# Tuning an antibody Fv against a bacterial acyl carrier protein

The target, a bacterial acyl carrier protein: MSDIEARVRKIVAEKLNVDEEKVTNTSTFVDELGADSLDTVELVMALEDEFQCEIGDEAAEKMTSVQHAIDYIKSNAKC

The starting Fv: VH: QVQLVQSGAEVKKPGASVKVSCKASGYTFTDYNIHWVRQAPGQGLEWMGYINLKRGNAKYNEKFRGKATMTSDTSASTAYMELSSLRSDDTAVYYCARSSTFRRDLDYWGQGTTVTVSS VL: DIVMTQSPSTLSASVGDRVTITCKASQDIYKFLAWYQQKPGKAPKLLISDANKLQSGVPSRFSGSGSGTEFTLTISSLQPDDFATYFCQQLIKYPLTFGQGTKLEIK

Predicted complex (target, then binder):
């Protein structure tokens, strides 16, 4: 598991209050991990702070799974 | 108990630079971010940026990019902010303040450092 | 940048008064707002986080409410120690902007 992958999973587990072992790369935030709309806003804020990234509203809307978050962070030069 | 102690007041001429220190005690330094906030005389508060103490990287308010440089010395539990090419409108009180890595609110503040820039 | 507008800029009140200070955000900031108190010559002190969560050691006469774009700080019965300047700060988007402040003075 890459450093980025591990850090994303830890944040997702903490912010969504789920066991880290239940968080996989394919996990979806709303449908599988039970996030509501405020949870997803808080998750994006936490990812921004962990990776010192900028995650705009359009990117955040497309960021519906753990893998989407990992891919965004890996591909964004500002991360 | 949590404490942030800043370096003493500075008087500088235009064009000089200044480095303000912020020494933390009473908590695990690298578990928190250190933010810098300025307050010009008789004015409100202005957020300048923060440094992540675990990774050592900083996020700046774009207004202060190139003016402010935020660094740290984790072995000394100390954060620094350097202001370059000082002008008279850089005269202000500069505060350090901490936030947890899970939150952005500023729960403990240093006492402030007055920087005066005059010819 | 998200603009935070406080009203009033200055407020005169007497000990025992109920005081309300308003903070408006230029866009939806949900609950991500903090209130700070600053006395002359001193650093700000965090009073309220997440719009309505009172910090430890802050007297219960202080309360916060609101969400979205409009927020209030209320002091239910003003005490001499409460004469200060109050700032709100939005915490949802960088830069983490403050309101311009509300100075609470003795009438």
């Amino acid at each position: 598991m890459s450093d980025i992958e591990a850090r994303v999973r830890k944040i997702v587990a903490e912010k969504l209050n789920v066991d880290e072992e239940k968080v996989t790369n394919t996990s979806t935030f709303v449908d599988e991990l039970g996030a509501d709309s405020l949870d997803t806003v808080e998750l994006v804020m936490a990812l921004e702070d962990e990776f010192q990234c900028e995650i705009g509203d359009e990117a955040a809307e497309k960021m519906t799974s753990v893998q989407h978050a990992i891919d965004y962070i890996k591909s964004n030069a500002k991360c | 108990q949590v404490q942030l102690v800043q370096s003493g007041a500075e008087v500088k001429k235009p064009g000089a630079s200044v480095k303000v220190s912020c020494k933390a005690s009473g908590y695990t330094f690298t578990d928190y971010n250190i933010h810098w906030v300025r307050q010009a005389p008789g004015q409100g508060l202005e957020w300048m940026g923060y440094i992540n103490l675990k990774r050592g990287n900083a996020k700046y308010n774009e207004k202060f990019r190139g003016k402010a440089t935020m660094t740290s010395d984790t072995s000394a539990s100390t954060a620094y902010m350097e202001l370059s090419s000082l002008r008279s409108d850089d005269t202000a009180v500069y505060y350090c303040a901490r936030s947890s890595t899970f939150r952005r609110d500023l729960d403990y503040w240093g006492q402030g450092t007055t920087v005066t820039v005059s010819s | 940048d998200i603009v935070m507008t406080q009203s009033p800029s200055t407020l005169s009140a007497s000990v025992g008064d109920r005081v309300t200070i308003t903070c408006k955000a230029s866009q939806d900031i949900y609950k991500f707002l903090a209130w700070y108190q600053q006395k002359p010559g001193k650093a700000p002190k965090l009073l309220i986080s997440d719009a309505n969560k009172l910090q430890s050691g802050v007297p219960s006469r202080f309360s916060g409410s609101g969400s979205g774009t409009e927020f209030t700080l209320t002091i239910s019965s003003l005490q001499p120690d409460d004469f200060a300047t109050y700032f709100c700060q939005q915490l949802i988007k960088y830069p983490l902007t403050f309101g311009q402040g509300t100075k609470l003075e003795i009438k």

HC and LC mark the antibody's heavy and light chains, each numbered sequentially, and residues without a chain label belong to the target. Every structure and outcome here comes from computation, with no affinity measured.

The site centres on a helical stretch where hydrophobic Leu38, Val41 and Met45 lie beside acidic Glu42, Glu48, Asp49 and Glu50. It continues through a loop carrying Gln52, Cys53 and Glu54 to Asp57, and also takes in Arg7 and Lys78. The light chain covers much of the hydrophobic patch, CDR-H3 reaches the central acids, and CDR-H2 lies against Glu50 and Gln52. Each step modifies the best design so far, called the parent.

## Step 1: HC R55Y + LC K93E

HC Arg55 in CDR-H2 forms a salt bridge with Glu50 while resting against the like-charged Arg7, and LC Lys93 in CDR-L3 pairs with Asp57. The variant is predicted to bind far worse and is dropped. It yields no reliable model of the complex. Neither salt bridge can survive, and a glutamate facing Asp57 is a plausible source of repulsion, though the substitutions are not tested separately.

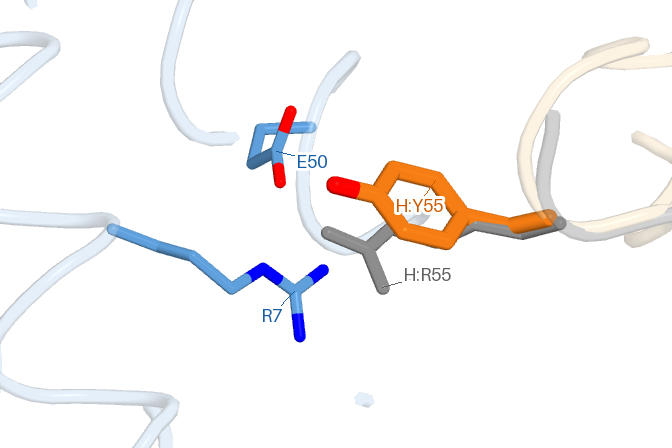
HC R55Y laid onto the parent's pose near Arg7 and Glu50, with the old side chain gray, the new one orange and target residues blue. Each close-up shows one of several predicted models, with close polar atoms joined by dashes; a bond that most other predictions lack is treated as absent in the text.

## Step 2: HC N57L

HC Asn57 in CDR-H2 lies against Gln52 and hydrogen-bonds to it through both backbone and side chain. With leucine, predicted binding is far weaker, so the parent stays. The Fv can no longer be placed with confidence. Leucine is similar in size but nonpolar, and probably suits this polar loop poorly.

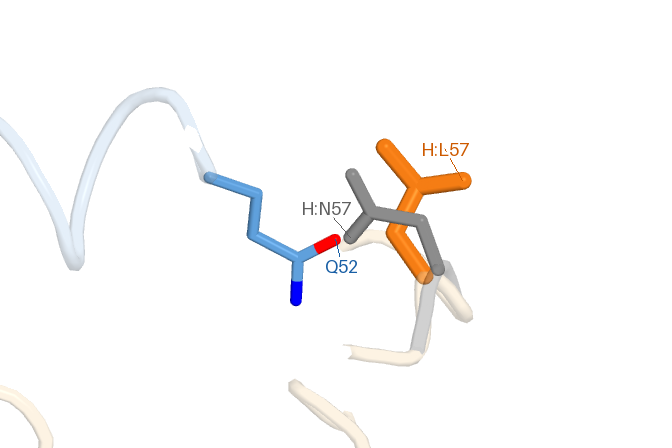
HC N57L laid onto the parent's pose beside Gln52.

## Step 3: HC K59L + HC F102Y

HC Lys59 in CDR-H2 only grazes Gln52 and Cys53. HC Phe102 in CDR-H3 rests on Glu14, with a backbone hydrogen bond to Lys15. The pair is predicted to be beneficial, and both substitutions enter the parent.

HC Leu59 brushes the loop from Gln52 to Glu54, while HC Tyr102 has no persistent partner. The side-chain hydrogen bond of HC Asn57 is lost, as is the packing of HC Arg55 against Arg7 and LC Lys31 against Leu38. These contacts do not explain the gain, and neither substitution can be credited alone.

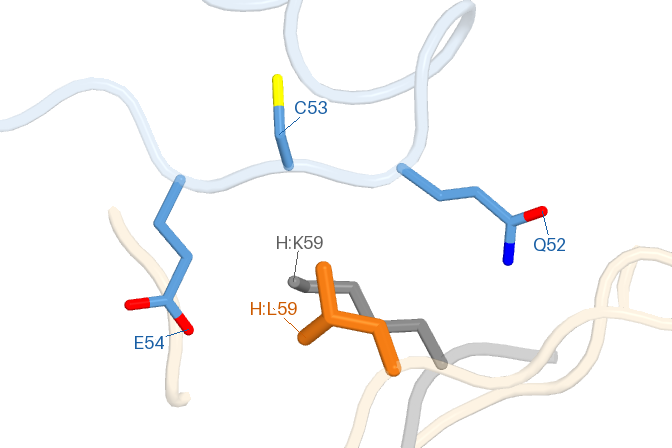
HC K59L beside Gln52, Cys53 and Glu54.

## Step 4: LC L91D

LC Leu91 in CDR-L3 makes glancing contact with Met45. Aspartate is predicted to be deleterious and is not kept. Its contact is just as marginal, so the cost may come from placing a carboxylate near a hydrophobic patch on an already acidic surface.

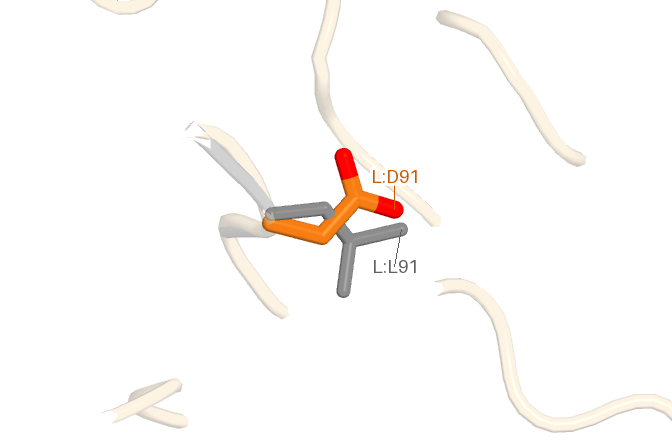
LC L91D, with no target residue near enough to be drawn.

## Step 5: HC R55Y + LC F32L

HC Arg55 pairs with Glu50, and LC Phe32 in CDR-L1 spreads across Leu38, Val41, Glu42 and Met45. The combination is predicted to be neutral, leaving the parent in place.

HC Tyr55 packs against and hydrogen-bonds to Arg7 and Glu50. LC Leu32 loses Val41 but holds the rest, and HC Tyr102 now meets Ala46 and Glu50, hydrogen-bonding to the latter. Gains on the heavy chain may offset a loss on the light chain, or both substitutions may simply be tolerated.

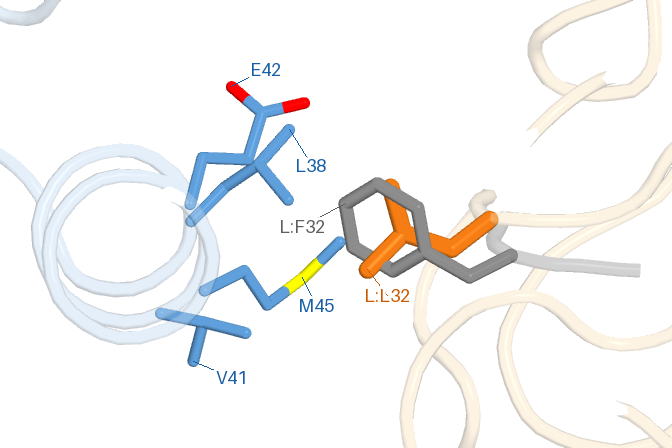
LC F32L with Leu38, Val41, Glu42 and Met45.

## Step 6: HC R55Y + HC A58T

HC Arg55 bridges to Glu50 near Arg7, while HC Ala58, also in CDR-H2, just reaches Gln52. Predicted binding is about the same, and neither substitution is adopted. Both new side chains only skim the target, and HC Asn57 loses its backbone hydrogen bond. The Glu50 salt bridge appears dispensable, perhaps because repulsion from Arg7 cancels part of its value.

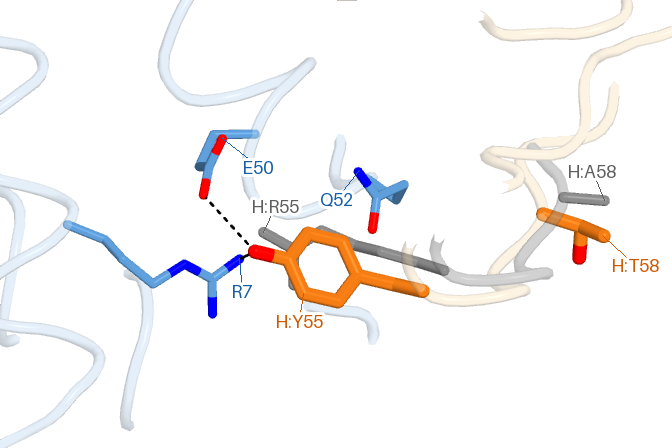
HC R55Y + HC A58T with Arg7, Glu50 and Gln52.

## Step 7: HC R55K

This substitution keeps the positive charge that HC Arg55 holds between Glu50 and Arg7. The variant is predicted to bind worse, so arginine remains. Lysine retains the salt bridge, still sits near Arg7, and adds a hydrogen bond to the Glu50 backbone. The contacts offer no clear reason, though lysine's more concentrated charge may be harder to accommodate beside Arg7.

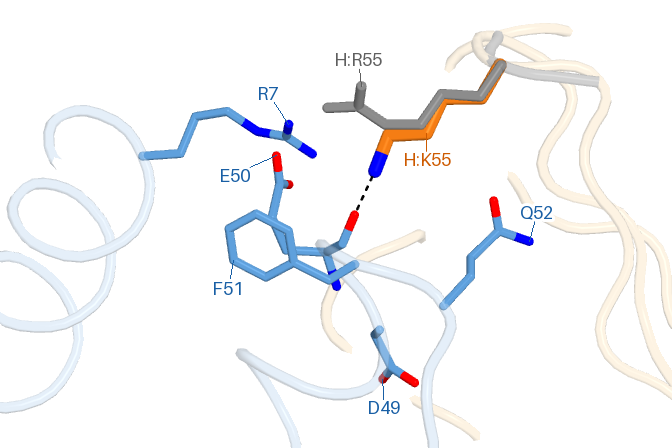
HC R55K with Arg7 and the stretch from Asp49 to Gln52.

## Step 8: LC K31W + LC F32N

In CDR-L1, LC Lys31 forms a salt bridge with Glu42 and LC Phe32 covers the hydrophobic patch. Predicted binding is far weaker, and the pair is discarded. No dependable pose emerges. A small polar amide is probably a poor cover for Leu38 and Met45, but the bulky tryptophan could also contribute.

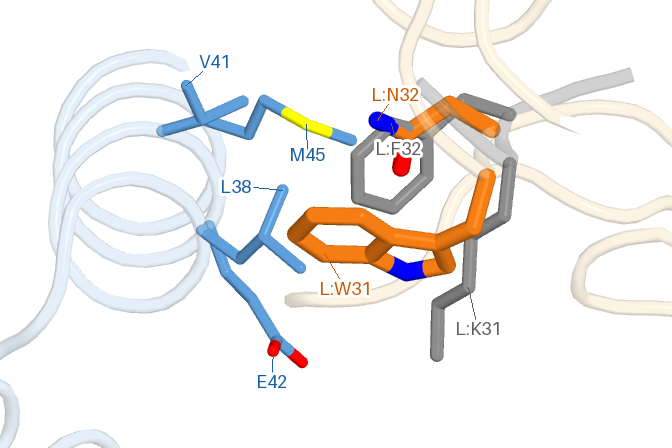
LC K31W + LC F32N with Leu38, Val41, Glu42 and Met45.

## Step 9: HC N57H

In the current parent, HC Asn57 holds Gln52 through a backbone hydrogen bond. Histidine is predicted to be neutral and is not carried forward. The same bond persists, suggesting that another fairly compact polar side chain can preserve the local geometry.

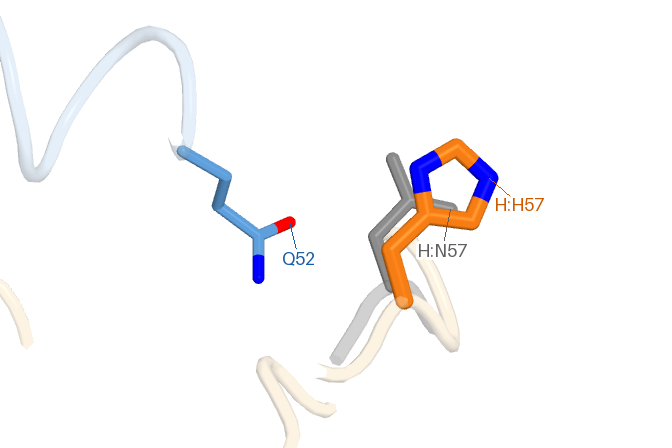
HC N57H beside Gln52.

## Step 10: LC K31Y

LC Lys31 pairs with Glu42 at the edge of the hydrophobic patch. The tyrosine variant is predicted to bind better and becomes the parent.

LC Tyr31 lies against Leu38 and hydrogen-bonds to Glu42. Elsewhere, HC Leu59 settles against Cys53, LC Tyr94 meets Glu48, and HC Asn57 bonds to Gln52 through its side chain instead of its backbone. Tyrosine probably suits this boundary because it offers a ring to the leucine and a hydroxyl to the carboxylate.

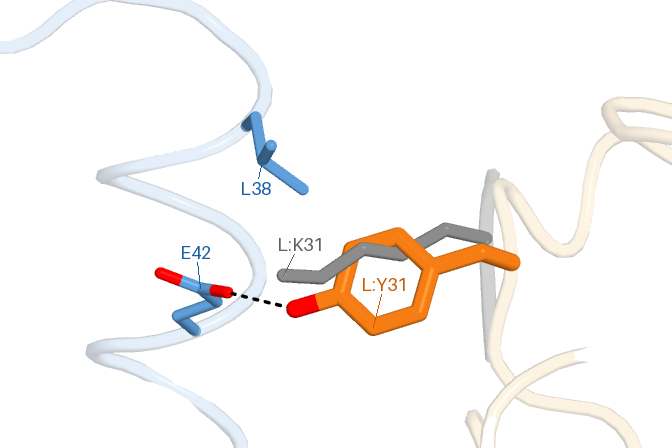
LC K31Y with Leu38 and Glu42.

## Step 11: HC Y50W + HC R104N

HC Tyr50 in CDR-H2 leans on Gln52. HC Arg104 in CDR-H3 lies along Met45, hydrogen-bonds to its backbone, and forms salt bridges with Glu48 and Asp49. The pair is predicted to be strongly deleterious and is dropped. The modelled pose is too uncertain to interpret. Asparagine lacks arginine's reach and charge, which is a likely cause, although tryptophan may also crowd Gln52.

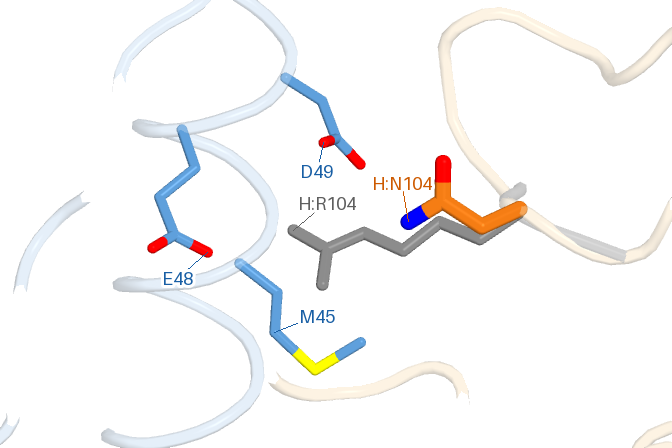
HC R104N laid onto the parent's pose with Met45, Glu48 and Asp49.

## Step 12: HC R55L + LC Y94F

HC Arg55 pairs with Glu50, while LC Tyr94 in CDR-L3 contacts Glu48 and Glu54 and hydrogen-bonds to Asp49. Predicted binding is essentially unchanged, and the parent stands.

HC Leu55 hardly reaches the target, and LC Phe94 keeps the ring contacts without the hydrogen bond. HC Tyr50 now bonds to Asp49 and HC Tyr102 engages Ala46 and Glu50, while HC Asn57 loses its bond to Gln52. The hydroxyl of LC Tyr94 seems expendable here, possibly because another tyrosine takes over its role.

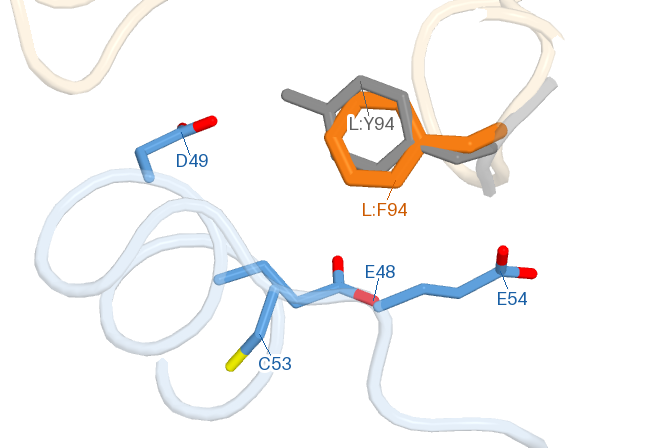
LC Y94F with Glu48, Asp49, Cys53 and Glu54.

## Step 13: LC Y30V + LC I92D

LC Tyr30 in CDR-L1 covers Leu38 and Val41, and LC Ile92 in CDR-L3 also touches Val41. This variant is predicted to bind far worse and is set aside. It has no trustworthy pose. Shrinking one side chain and charging the other would plausibly undo the nonpolar packing around Val41, though their shares of the loss are unknown.

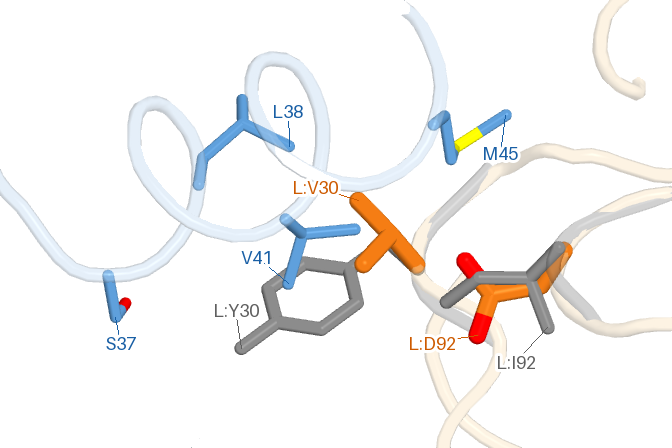
LC Y30V + LC I92D laid onto the parent's pose with Ser37, Leu38, Val41 and Met45.

## Step 14: HC N57K + LC Y31R

HC Asn57 touches and hydrogen-bonds to Gln52, and LC Tyr31 spans Leu38 and Glu42. Predicted binding is much weaker, so neither substitution is kept.

The pose shifts. HC Lys57 reaches the Phe51 backbone and holds Gln52 through packing and a backbone hydrogen bond, but LC Arg31 finds no lasting partner. Losing the tyrosine's contacts and displacing the Fv may both matter. Extra positive charge evidently need not help, even against an acidic target.

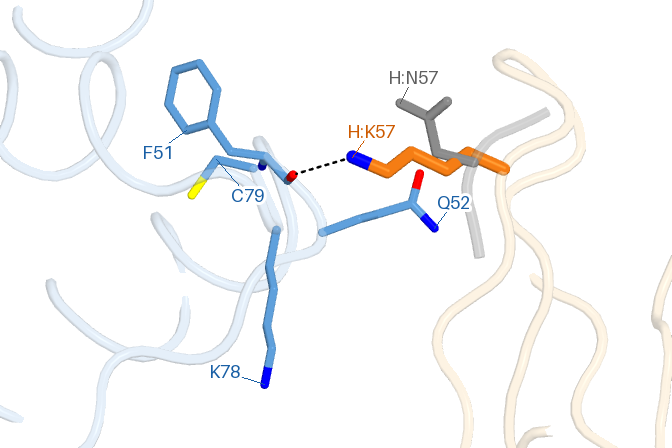
HC N57K with Phe51, Gln52, Lys78 and Cys79.

## Step 15: LC Y31K + LC Q55K

LC Tyr31, which contacts Leu38 and Glu42, reverts to lysine, while LC Gln55 in CDR-L2 has no stable contact to lose. The combination is predicted to be strongly deleterious, and the parent is retained.

LC Lys31 regains the Glu42 salt bridge without covering Leu38, and LC Lys55 stays unengaged. LC Tyr94 leaves Glu48, and HC Asn57 returns to its backbone bond. This largely reverses step 10 and supports a preference for tyrosine, though an indirect effect of LC Lys55 cannot be excluded.

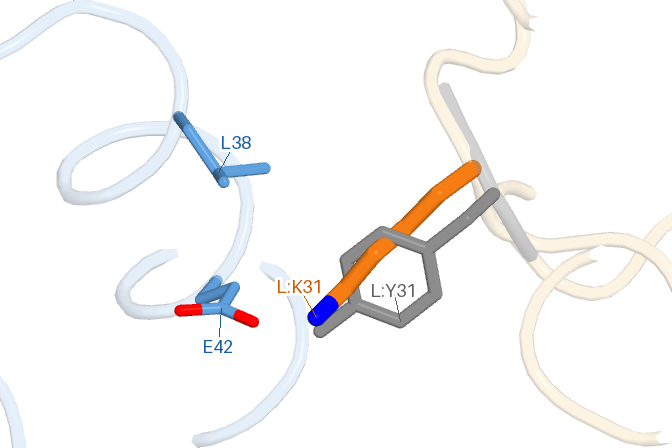
LC Y31K with Leu38 and Glu42.

## Step 16: LC Y30F

LC Tyr30 rests on Leu38 and Val41, and phenylalanine removes only its hydroxyl. The substitution is predicted to be neutral, so tyrosine stays. Both contacts survive, which suggests that the ring does the work here.

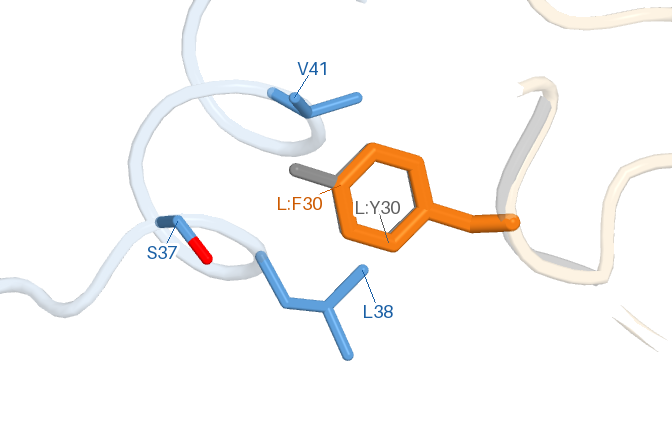
LC Y30F with Ser37, Leu38 and Val41.

## Step 17: HC S100T + LC Y94R

HC Ser100 in CDR-H3 makes no consistent target contact, whereas LC Tyr94 lies against Glu48 and Glu54 and bonds to Asp49. The variant is predicted to bind far worse and is discarded.

HC Thr100 remains unengaged. LC Arg94 forms a salt bridge with Asp49 and a hydrogen bond to the Cys53 backbone, but the ring's packing is gone, as is that of HC Leu59 against Cys53. The new polar contacts probably fail to repay the lost packing, although threonine could also disturb CDR-H3.

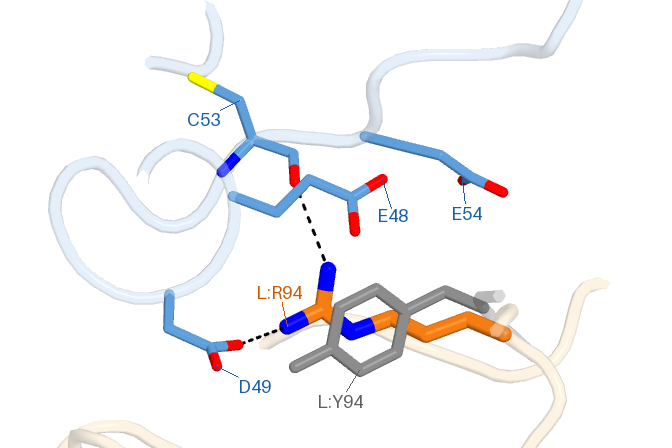
LC Y94R with Glu48, Asp49, Cys53 and Glu54.

## Step 18: HC R104Y + LC Y94R

HC Arg104 and LC Tyr94 both engage Glu48 and Asp49, the former also holding Met45 and the latter Glu54. With their residue types exchanged, predicted binding is far weaker, and the parent stays. The complex cannot be modelled reliably. Net charge is conserved, so the placement of the charge and the ring is probably what counts.

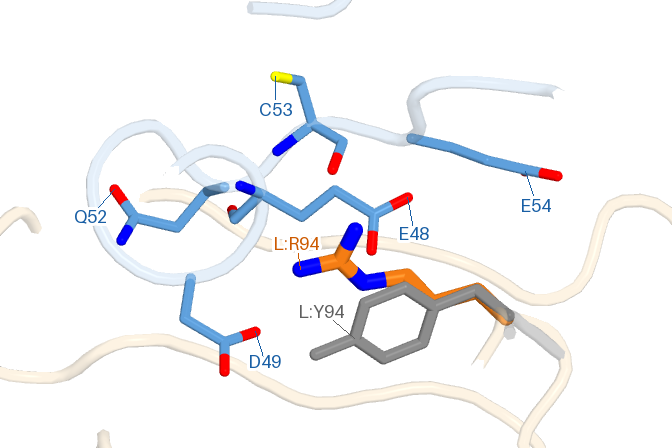
LC Y94R laid onto the parent's pose with Glu48, Asp49, Gln52, Cys53 and Glu54.

## The final design

The best design is the parent established in step 10: VH: QVQLVQSGAEVKKPGASVKVSCKASGYTFTDYNIHWVRQAPGQGLEWMGYINLKRGNALYNEKFRGKATMTSDTSASTAYMELSSLRSDDTAVYYCARSSTYRRDLDYWGQGTTVTVSS VL: DIVMTQSPSTLSASVGDRVTITCKASQDIYYFLAWYQQKPGKAPKLLISDANKLQSGVPSRFSGSGSGTEFTLTISSLQPDDFATYFCQQLIKYPLTFGQGTKLEIK

It carries HC K59L + HC F102Y + LC K31Y, has a confidently modelled interface, and is predicted to bind far better than the starting Fv.

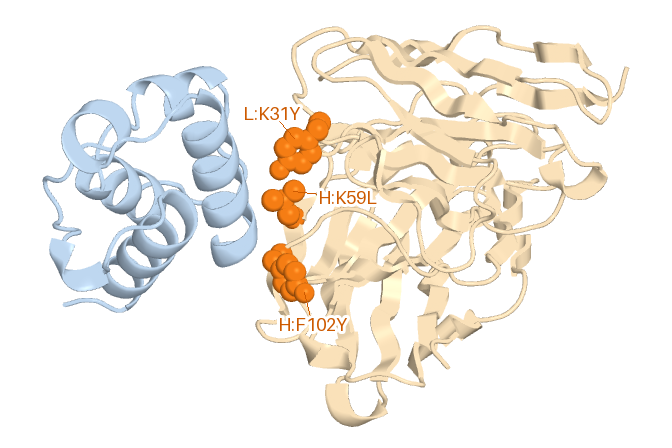
The final complex, with the target pale blue, the Fv pale orange and side chains that differ from the start as orange spheres.

## What this target wants from a binder

Over Leu38, Val41 and Met45, the predictions favor a nonpolar cover: an aromatic ring at LC 30, isoleucine at LC 92, and phenylalanine or possibly leucine at LC 32. At LC 31, where that patch meets Glu42, they favor tyrosine over a salt-bridging lysine, the only gain traced to a single substitution.

At Glu48 and Asp49, they favor arginine at HC 104 and an aromatic ring at LC 94, although this evidence comes from paired substitutions. Along the Gln52 loop, asparagine or histidine suits HC 57. HC Leu59 and HC Tyr102 are supported only as a pair. LC Lys93 is probably worth keeping opposite Asp57, while HC 55 is more permissive, accepting tyrosine or leucine in some combinations but faring worse with lysine.

The predictions argue against acidic residues at LC 91 to 93, against small or polar replacements over the hydrophobic patch, and against trading a well-packed ring for a positive charge merely because the target is acidic.